# Fitting a helical minibinder to an Imm51 family protein

The target is an Imm51 family immunity protein from Streptomycetaceae. Its binding site is a patch of strands bordered by loops that carry acidic, aromatic and other side chains.

Target sequence: MSTQDLAPFLLQGIEFDPGHSLLLTEWSELMPVIEAAGPEGNGYTWEGVARLLVVRHLPDVADQLEHDSESGMFAVYSSYSSNREVLEALGALMRDLYRSPERLGVLLASVDPDFSDD

The starting binder, 73 residues long: MSLKELEKRAKKVKDKIVKDSPLLRALFMNLFRAAVRAYKEANGGPTYFSEEEADAIIDVAIELYKIYKKRQQ

Structure prediction before any mutation:
Amino acid sequence: MSTQDLAPFLLQGIEFDPGHSLLLTEWSELMPVIEAAGPEGNGYTWEGVARLLVVRHLPDVADQLEHDSESGMFAVYSSYSSNREVLEALGALMRDLYRSPERLGVLLASVDPDFSDD
Amino acid sequence: MSLKELEKRAKKVKDKIVKDSPLLRALFMNLFRAAVRAYKEANGGPTYFSEEEADAIIDVAIELYKIYKKRQQ
């Protein structure tokens, strides 16, 4: 359990291994905002948000993150044990958007494409 | 096989044996990554894996998953 409150995002680890994953499995309360902005609103939508936030706020560590999302789950993990703090920083940024639906909607509607939403 | 190929194989195993919650699917993959890390640390950091090595690593992940799933029940 991290010392930061990242809810509803979860920071999951395994006791004997230093690696961690940042996860989100529920966002139904935001679906009206997400659908209005255009994206399908699955785990890959949140992965797109994460990739944008990394480019904007955490660019030096992008190579340390690997994405593992599914349609029902946003997931990203750290390639190095010492980078739990990167996942916490990303989680805080994503949490703030989750808690700010108007900001999320504006972000999704204005996405400069690396081509498209997932 | 490369690490990417090993990961694809692990994801297929995940799809066959972990069908319920997304969190359990994430747990399996974290255990798989832990097994890969332990193997690499013990063997000089290989980037290529034989069929036998891949099977062994995935078997470890499966056994760890069974242990962890029991603890949650």

All structures and binding outcomes here are computational predictions, and none has been measured. Each candidate is made from the best design so far, the incumbent, and compared with it. Edits are always to the binder, and residues belong to the binder unless identified as the target's.

## Helix 2 and its surroundings

Problem 1. Leu27 and Met29, in helix 2, only graze target Gln12 and Asp68, respectively. What does L27A+M29E do?

Solution. Predicted affinity is much lower, so the starting design stays. Ala27 brushes target Gln12 and Ile14, while Glu29 puts a negative charge beside target Asp68, which loses its salt bridge to binder Lys11. Repulsion is a likely cause, though the edits are not tested separately.

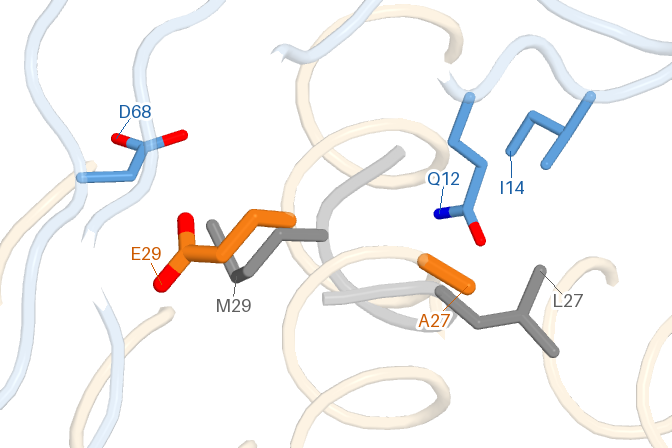
L27A+M29E near target Gln12, Ile14 and Asp68, with old side chains gray, new ones orange and target residues blue. The close-ups each come from a single predicted structure, whose polar contacts are dashed; some don't hold up in repeat predictions, and the text doesn't count them.

Problem 2. Binder Leu23, in helix 2, rests on target Leu10 and Thr25, and Tyr68, in helix 3, lies against target Ile14 and Phe16. How does L23W+Y68I fare?

Solution. This candidate has lower predicted affinity and is dropped. Trp23 makes only glancing contacts, and Ile68 has no steady partner. Looser packing at either position could be responsible.

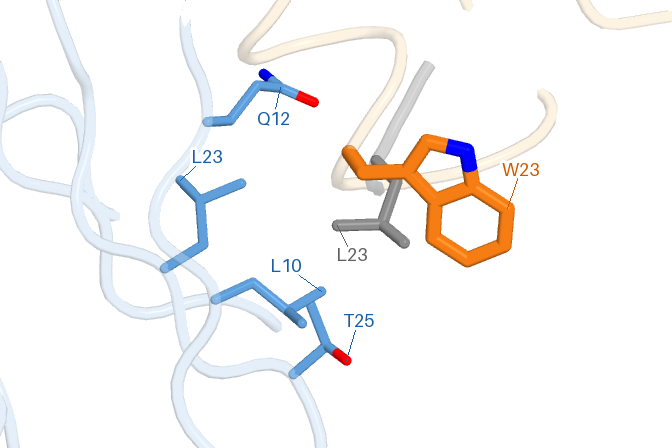
L23W beside target Leu10, Gln12, Leu23 and Thr25.

Problem 3. Midway along helix 2, Asn30 hydrogen-bonds to target Gln12 and Ser21 and touches target Ile14. Leu31 meets target Ile14 and Phe16. What follows from N30L+L31Y?

Solution. Predicted affinity is higher, and the candidate becomes the incumbent. Leu30 nestles among target Gln12, Gly13, Ile14, His20 and Tyr77, while Tyr31 keeps the partners of the leucine it replaces. Burying a nonpolar side chain may be worth more than hydrogen bonds that water could also supply, but either edit could contribute.

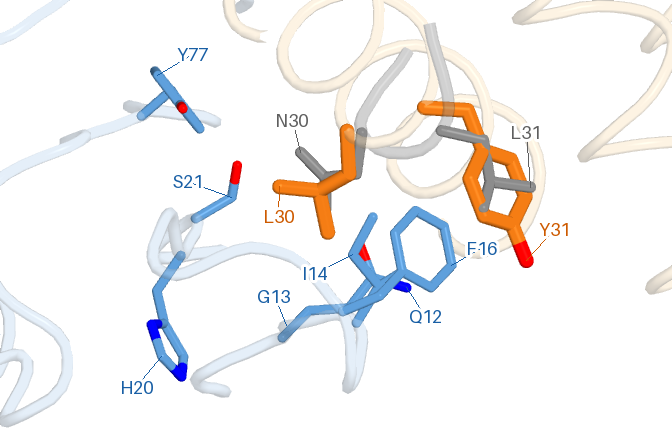
N30L+L31Y among target Gln12, Ile14, Phe16, His20, Ser21 and Tyr77.

## A binder loop and helix 1

Problem 4. Tyr48 sits in a loop with no steady target contact. What is the effect of Y48E?

Solution. Predicted affinity is essentially unchanged, and the edit is not kept. Glu48 also finds no partner, which probably explains the indifference, although Lys11 loses its salt bridge to target Asp68.

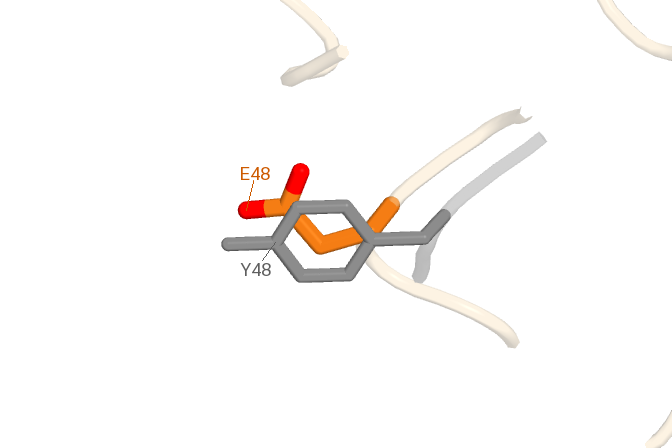
Y48E, with no target residue near enough to draw.

Problem 5. Lys14, in helix 1, forms a salt bridge with target Glu70. How does K14R compare?

Solution. Arginine gives higher predicted affinity and is carried forward. Arg14 pairs with target Asp68, and farther along the helix Leu3 and Glu7 gain contacts with target Tyr80. Arginine's longer reach and broad charged group may let helix 1 settle more favorably.

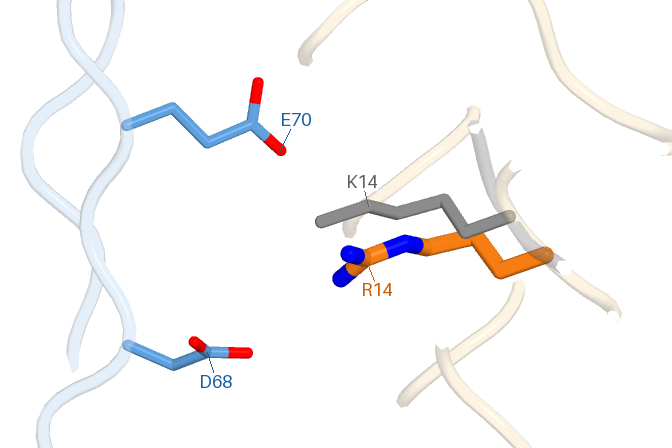
K14R with target Asp68 and Glu70.

## The central face of helix 2

Problem 6. Leu30 lies against target Gln12, Gly13, His20 and Tyr77, whereas Lys66, in helix 3, has no steady target partner. What does L30T+K66E do?

Solution. Predicted affinity falls far below the incumbent's. Thr30 hydrogen-bonds to target Gln12 and touches target Ile14, and Glu66 stays off the interface. The small, polar threonine probably fills leucine's space poorly, though an effect of the charge reversal cannot be excluded.

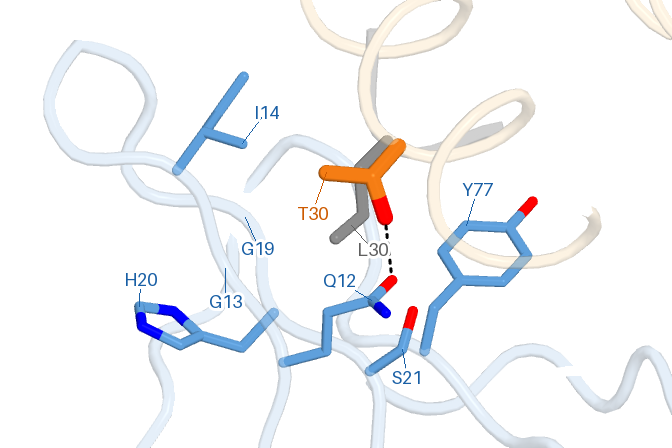
L30T amid target Gln12, Gly13, Ile14, His20 and Tyr77.

Problem 7. Arg14 pairs with target Asp68, and Leu30 occupies the same niche by target His20 and Tyr77. What about R14N+L30Q?

Solution. The result is much lower predicted affinity. Asn14 loses hold of the target. Gln30 hydrogen-bonds to the target's Gln12 backbone and Ser21, and touches its Ile14 and Tyr77. These bonds apparently cannot repay the combined loss of a salt bridge and a nonpolar side chain.

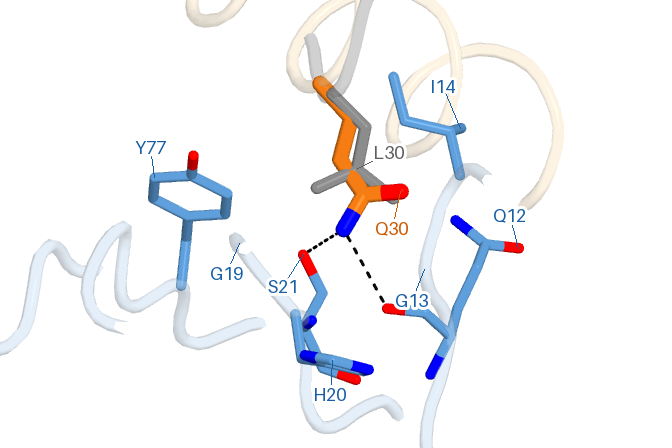
L30Q with target Gln12, Ile14, Ser21 and Tyr77.

Problem 8. A turn beyond Leu30 and its niche, Arg33 lies along target Glu66, Tyr77 and Tyr80. Arg37 pairs with target Asp17, touches target Pro18 and Tyr80, and hydrogen-bonds to the latter's backbone. How does L30K+R33W+R37L fare?

Solution. Predicted affinity is far lower, and the binder cannot be placed reliably on the target. There are no trustworthy contacts to interpret, but burying a lysine and removing the arginines are both plausible costs.

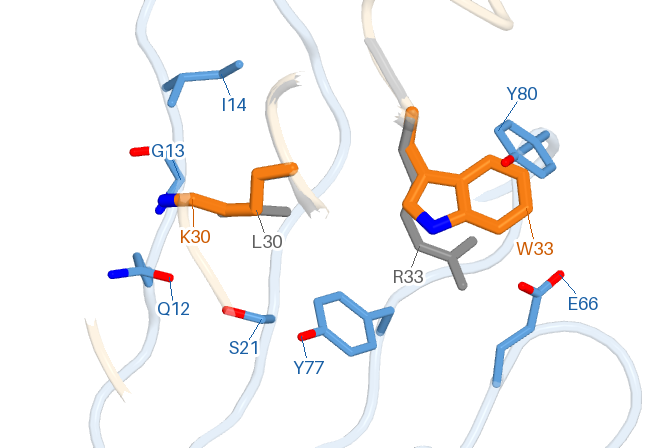
L30K+R33W laid onto the incumbent's pose, near target Gln12, Ile14, Glu66, Tyr77 and Tyr80.

Problem 9. Pro22, early in helix 2, touches target Met73, and Arg33 meets target Glu66, Tyr77 and Tyr80. What comes of P22F+R33Y?

Solution. This pair also gives much lower predicted affinity, with no dependable binding geometry. Replacing a flexible cation with a rigid ring near acidic target residues may be harmful, but neither edit can be singled out.

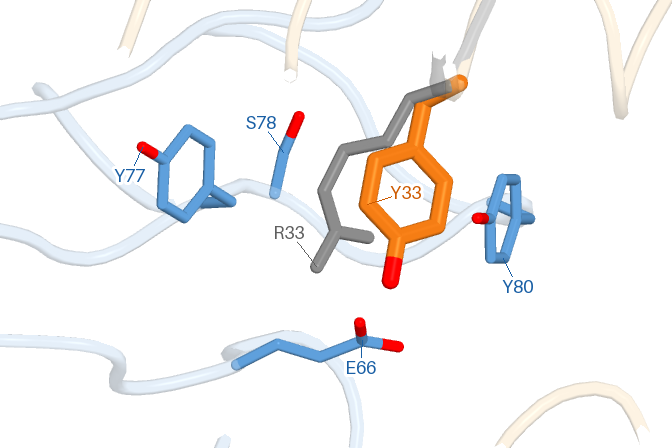
R33Y superimposed on the incumbent's pose, with target Glu66, Tyr77, Ser78 and Tyr80.

## The target's strands and acidic loop

Problem 10. Glu7, in helix 1, hydrogen-bonds to target Tyr80 but sits near the like charge of target Glu66. Binder Leu23 contacts target Leu10 and Thr25. What does E7D+L23F do?

Solution. It lowers predicted affinity. Asp7 has no steady contact, perhaps because it is too short to reach. Phe23 lies on target Leu10 and Leu23 but leaves target Thr25. Either change could matter.

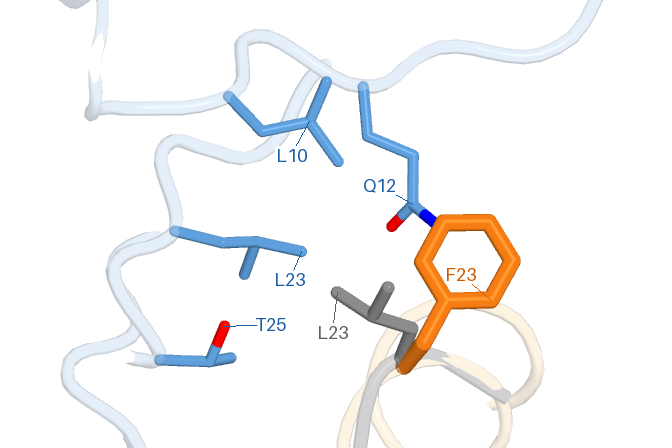
L23F near target Leu10, Gln12, Leu23 and Thr25.

Problem 11. In helix 2, Arg25 forms a salt bridge with target Glu70, and Met29 now rests on target Tyr77. How does R25M+M29Q compare?

Solution. Predicted affinity is lower than the incumbent's. Met25 has no lasting contact, Gln29 only skims target Asp68, and several helix 1 contacts disappear. Giving up both charge pairing and packing against an aromatic ring is the likely cost.

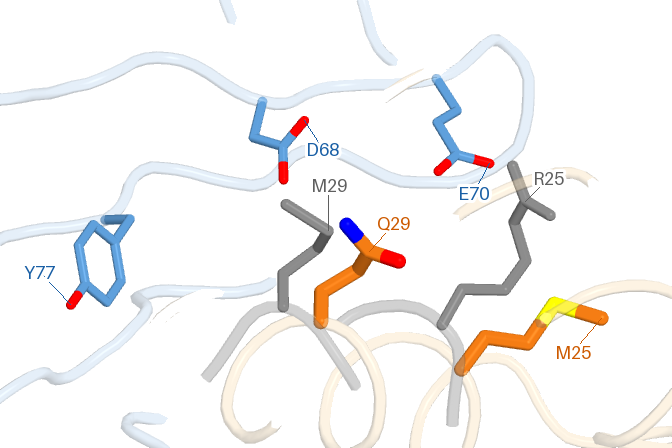
R25M+M29Q beside target Asp68, Glu70 and Tyr77.

Problem 12. Binder Leu23 still sits against target Leu10 and Thr25. What does L23F do alone?

Solution. The single edit is enough to lower predicted affinity. Phe23 touches target Leu10 and Gln12, with a backbone hydrogen bond to the latter, but helix 1 loses contacts with target Tyr80 and Asp68. A bulky ring may shift the binder's seating, which would also fit the tryptophan candidate.

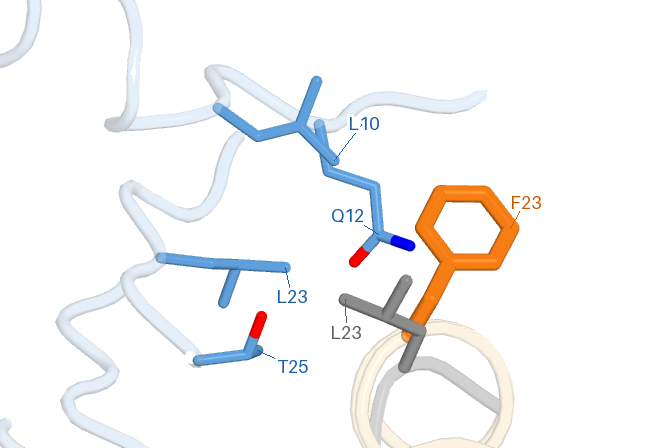
L23F with target Leu10, Gln12, Leu23 and Thr25.

Problem 13. Lys11, in helix 1, lies against target Asp68 and forms a salt bridge with it. Leu27 lightly brushes target Gln12 and Ile14. What follows from K11I+L27H?

Solution. Predicted affinity comes out lower. Ile11 scarcely reaches target Asp68, and His27 only grazes target Gln12, Gly13 and Ile14. The missing salt bridge is the likeliest explanation, although histidine may contribute.

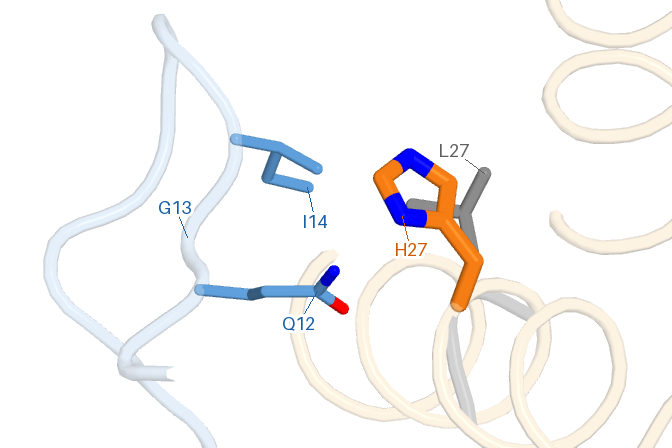
L27H next to target Gln12, Gly13 and Ile14.

## Helix 3 and the length of helix 2

Problem 14. Leu64, in helix 3, leans on target Phe16. What is the effect of L64V?

Solution. With valine, predicted affinity is lower. Val64 hardly meets the ring, and binder Glu7 and Arg14 lose their bonds to the target. The shorter side chain probably cannot span the gap.

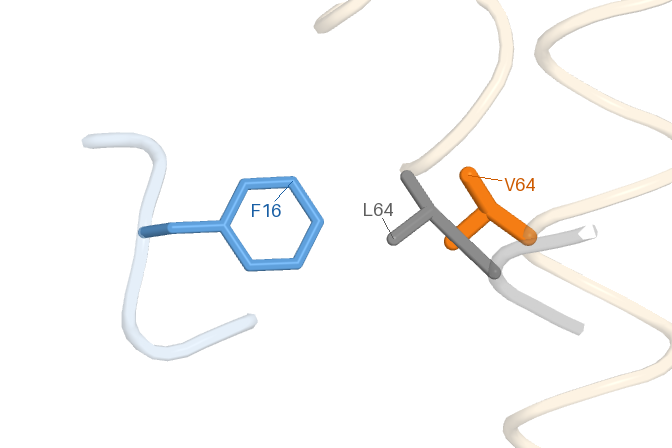
L64V facing target Phe16.

Problem 15. Lys19, in a loop, has no steady target contact. Pro22 touches target Met73, and Leu30 meets target Gln12, Gly13, His20 and Tyr77. How does K19P+P22L+L30N fare?

Solution. Predicted affinity is much lower. Pro19 stays off the interface, Leu22 contacts target Thr25 and Met73, and Asn30 regains hydrogen bonds to target Gln12 and Ser21. The result fits a preference for leucine over polar residues at position 30, though moving a proline could also disturb the backbone.

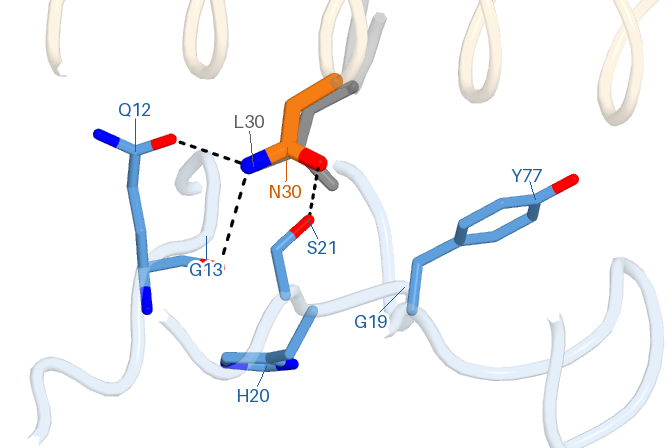
L30N among target Gln12, Gly13, His20, Ser21 and Tyr77.

Problem 16. Ala26, in helix 2, sits against target Leu23 and Met73. Arg37 engages target Asp17, Pro18 and Tyr80, and Leu64 touches target Phe16. What does A26L+R37V+L64I do?

Solution. The candidate has far lower predicted affinity, and no reliable complex emerges. Leucine may be too large for alanine's space, and valine cannot make arginine's polar bonds, but there are no contacts to confirm either idea.

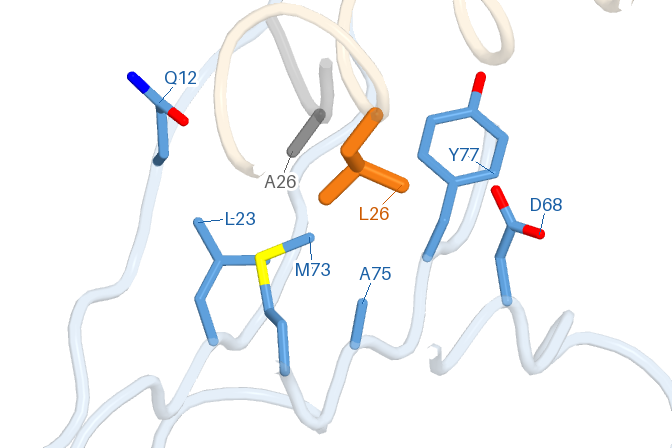
A26L near target Leu23, Met73, Ala75 and Tyr77.

Problem 17. Arg37 pairs with target Asp17, rests on target Pro18 and Tyr80, and bonds to that tyrosine's backbone. What about R37Y?

Solution. Predicted affinity is lower. Tyr37 merely brushes target Asp17, and helix 1 loses contacts too. This spot seems to suit a flexible, positively charged hydrogen-bond donor.

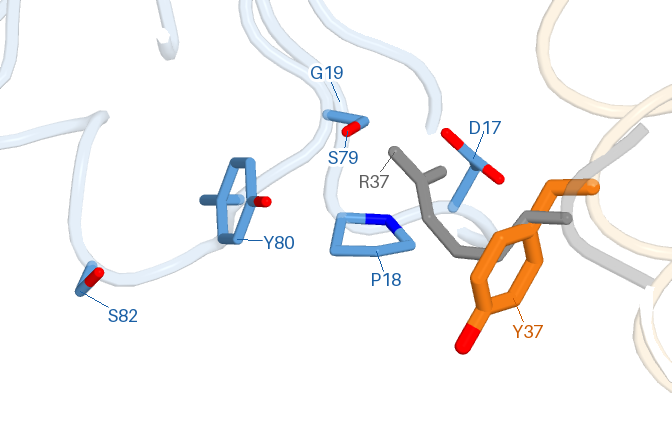
R37Y with target Asp17, Pro18, Ser79, Tyr80 and Ser82.

Problem 18. Lys8, in helix 1, and Ile67, in helix 3, have no steady target partners, while Pro22 touches target Met73. What comes of K8E+P22Y+I67E?

Solution. Predicted affinity is higher, and all three edits are kept. Tyr22 spreads over target Glu70, Gly72 and Met73 and hydrogen-bonds to the glycine's backbone. Neither glutamate makes steady contact, so tyrosine is the likeliest contributor, though it is not tested alone. The earlier phenylalanine and leucine here lacked its hydroxyl and came with edits to Arg33 or Leu30.

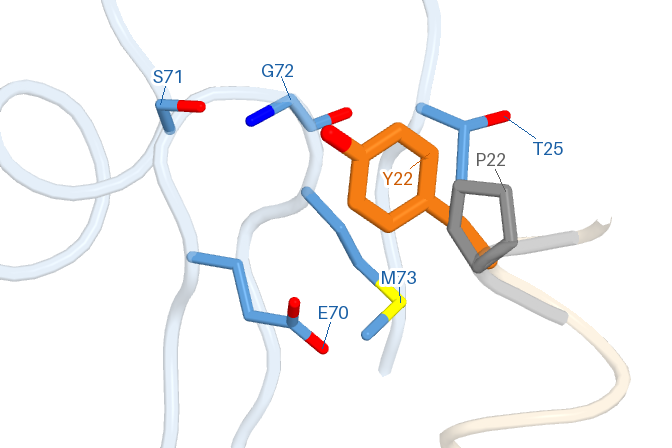
P22Y beside target Thr25, Glu70, Ser71, Gly72 and Met73.

## The whole interface

Candidate 18 is the best design overall, with much higher predicted affinity than the start. It carries K8E+K14R+P22Y+N30L+L31Y+I67E.

Final sequence: MSLKELEERAKKVRDKIVKDSYLLRALFMLYFRAAVRAYKEANGGPTYFSEEEADAIIDVAIELYKEYKKRQQ

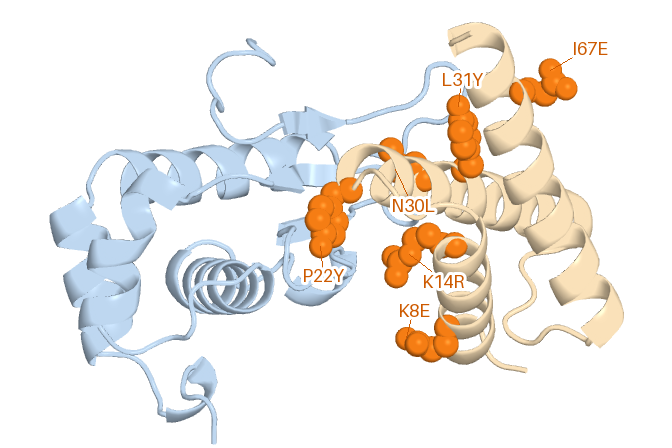
The final complex, with the target pale blue, the binder pale orange and side chains that differ from the start shown as orange spheres.

The predictions favor a nonpolar center on helix 2. Leu30 fills the niche by target Gln12, His20 and Tyr77, supported by a small Ala26 against target Leu23 and Met73, Met29 on target Tyr77, and binder Leu23 on target Leu10. At the margins, Tyr31 and Leu64 cover target Phe16, and Tyr22 offers a ring and a hydrogen bond to the loop around target Gly72.

Around that center, they favor long, positively charged side chains: Lys11, Arg14 and Arg25 toward target Asp68 and Glu70, Arg33 along target Tyr77 and Tyr80, and Arg37 at target Asp17.

Single edits argue against phenylalanine at binder position 23, tyrosine at 37 and valine at 64. Combined edits suggest, less directly, avoiding polar residues at 30, an acid at 29, extra bulk at 26, aromatic rings at 33 and the loss of positive charges facing the target's acidic loop.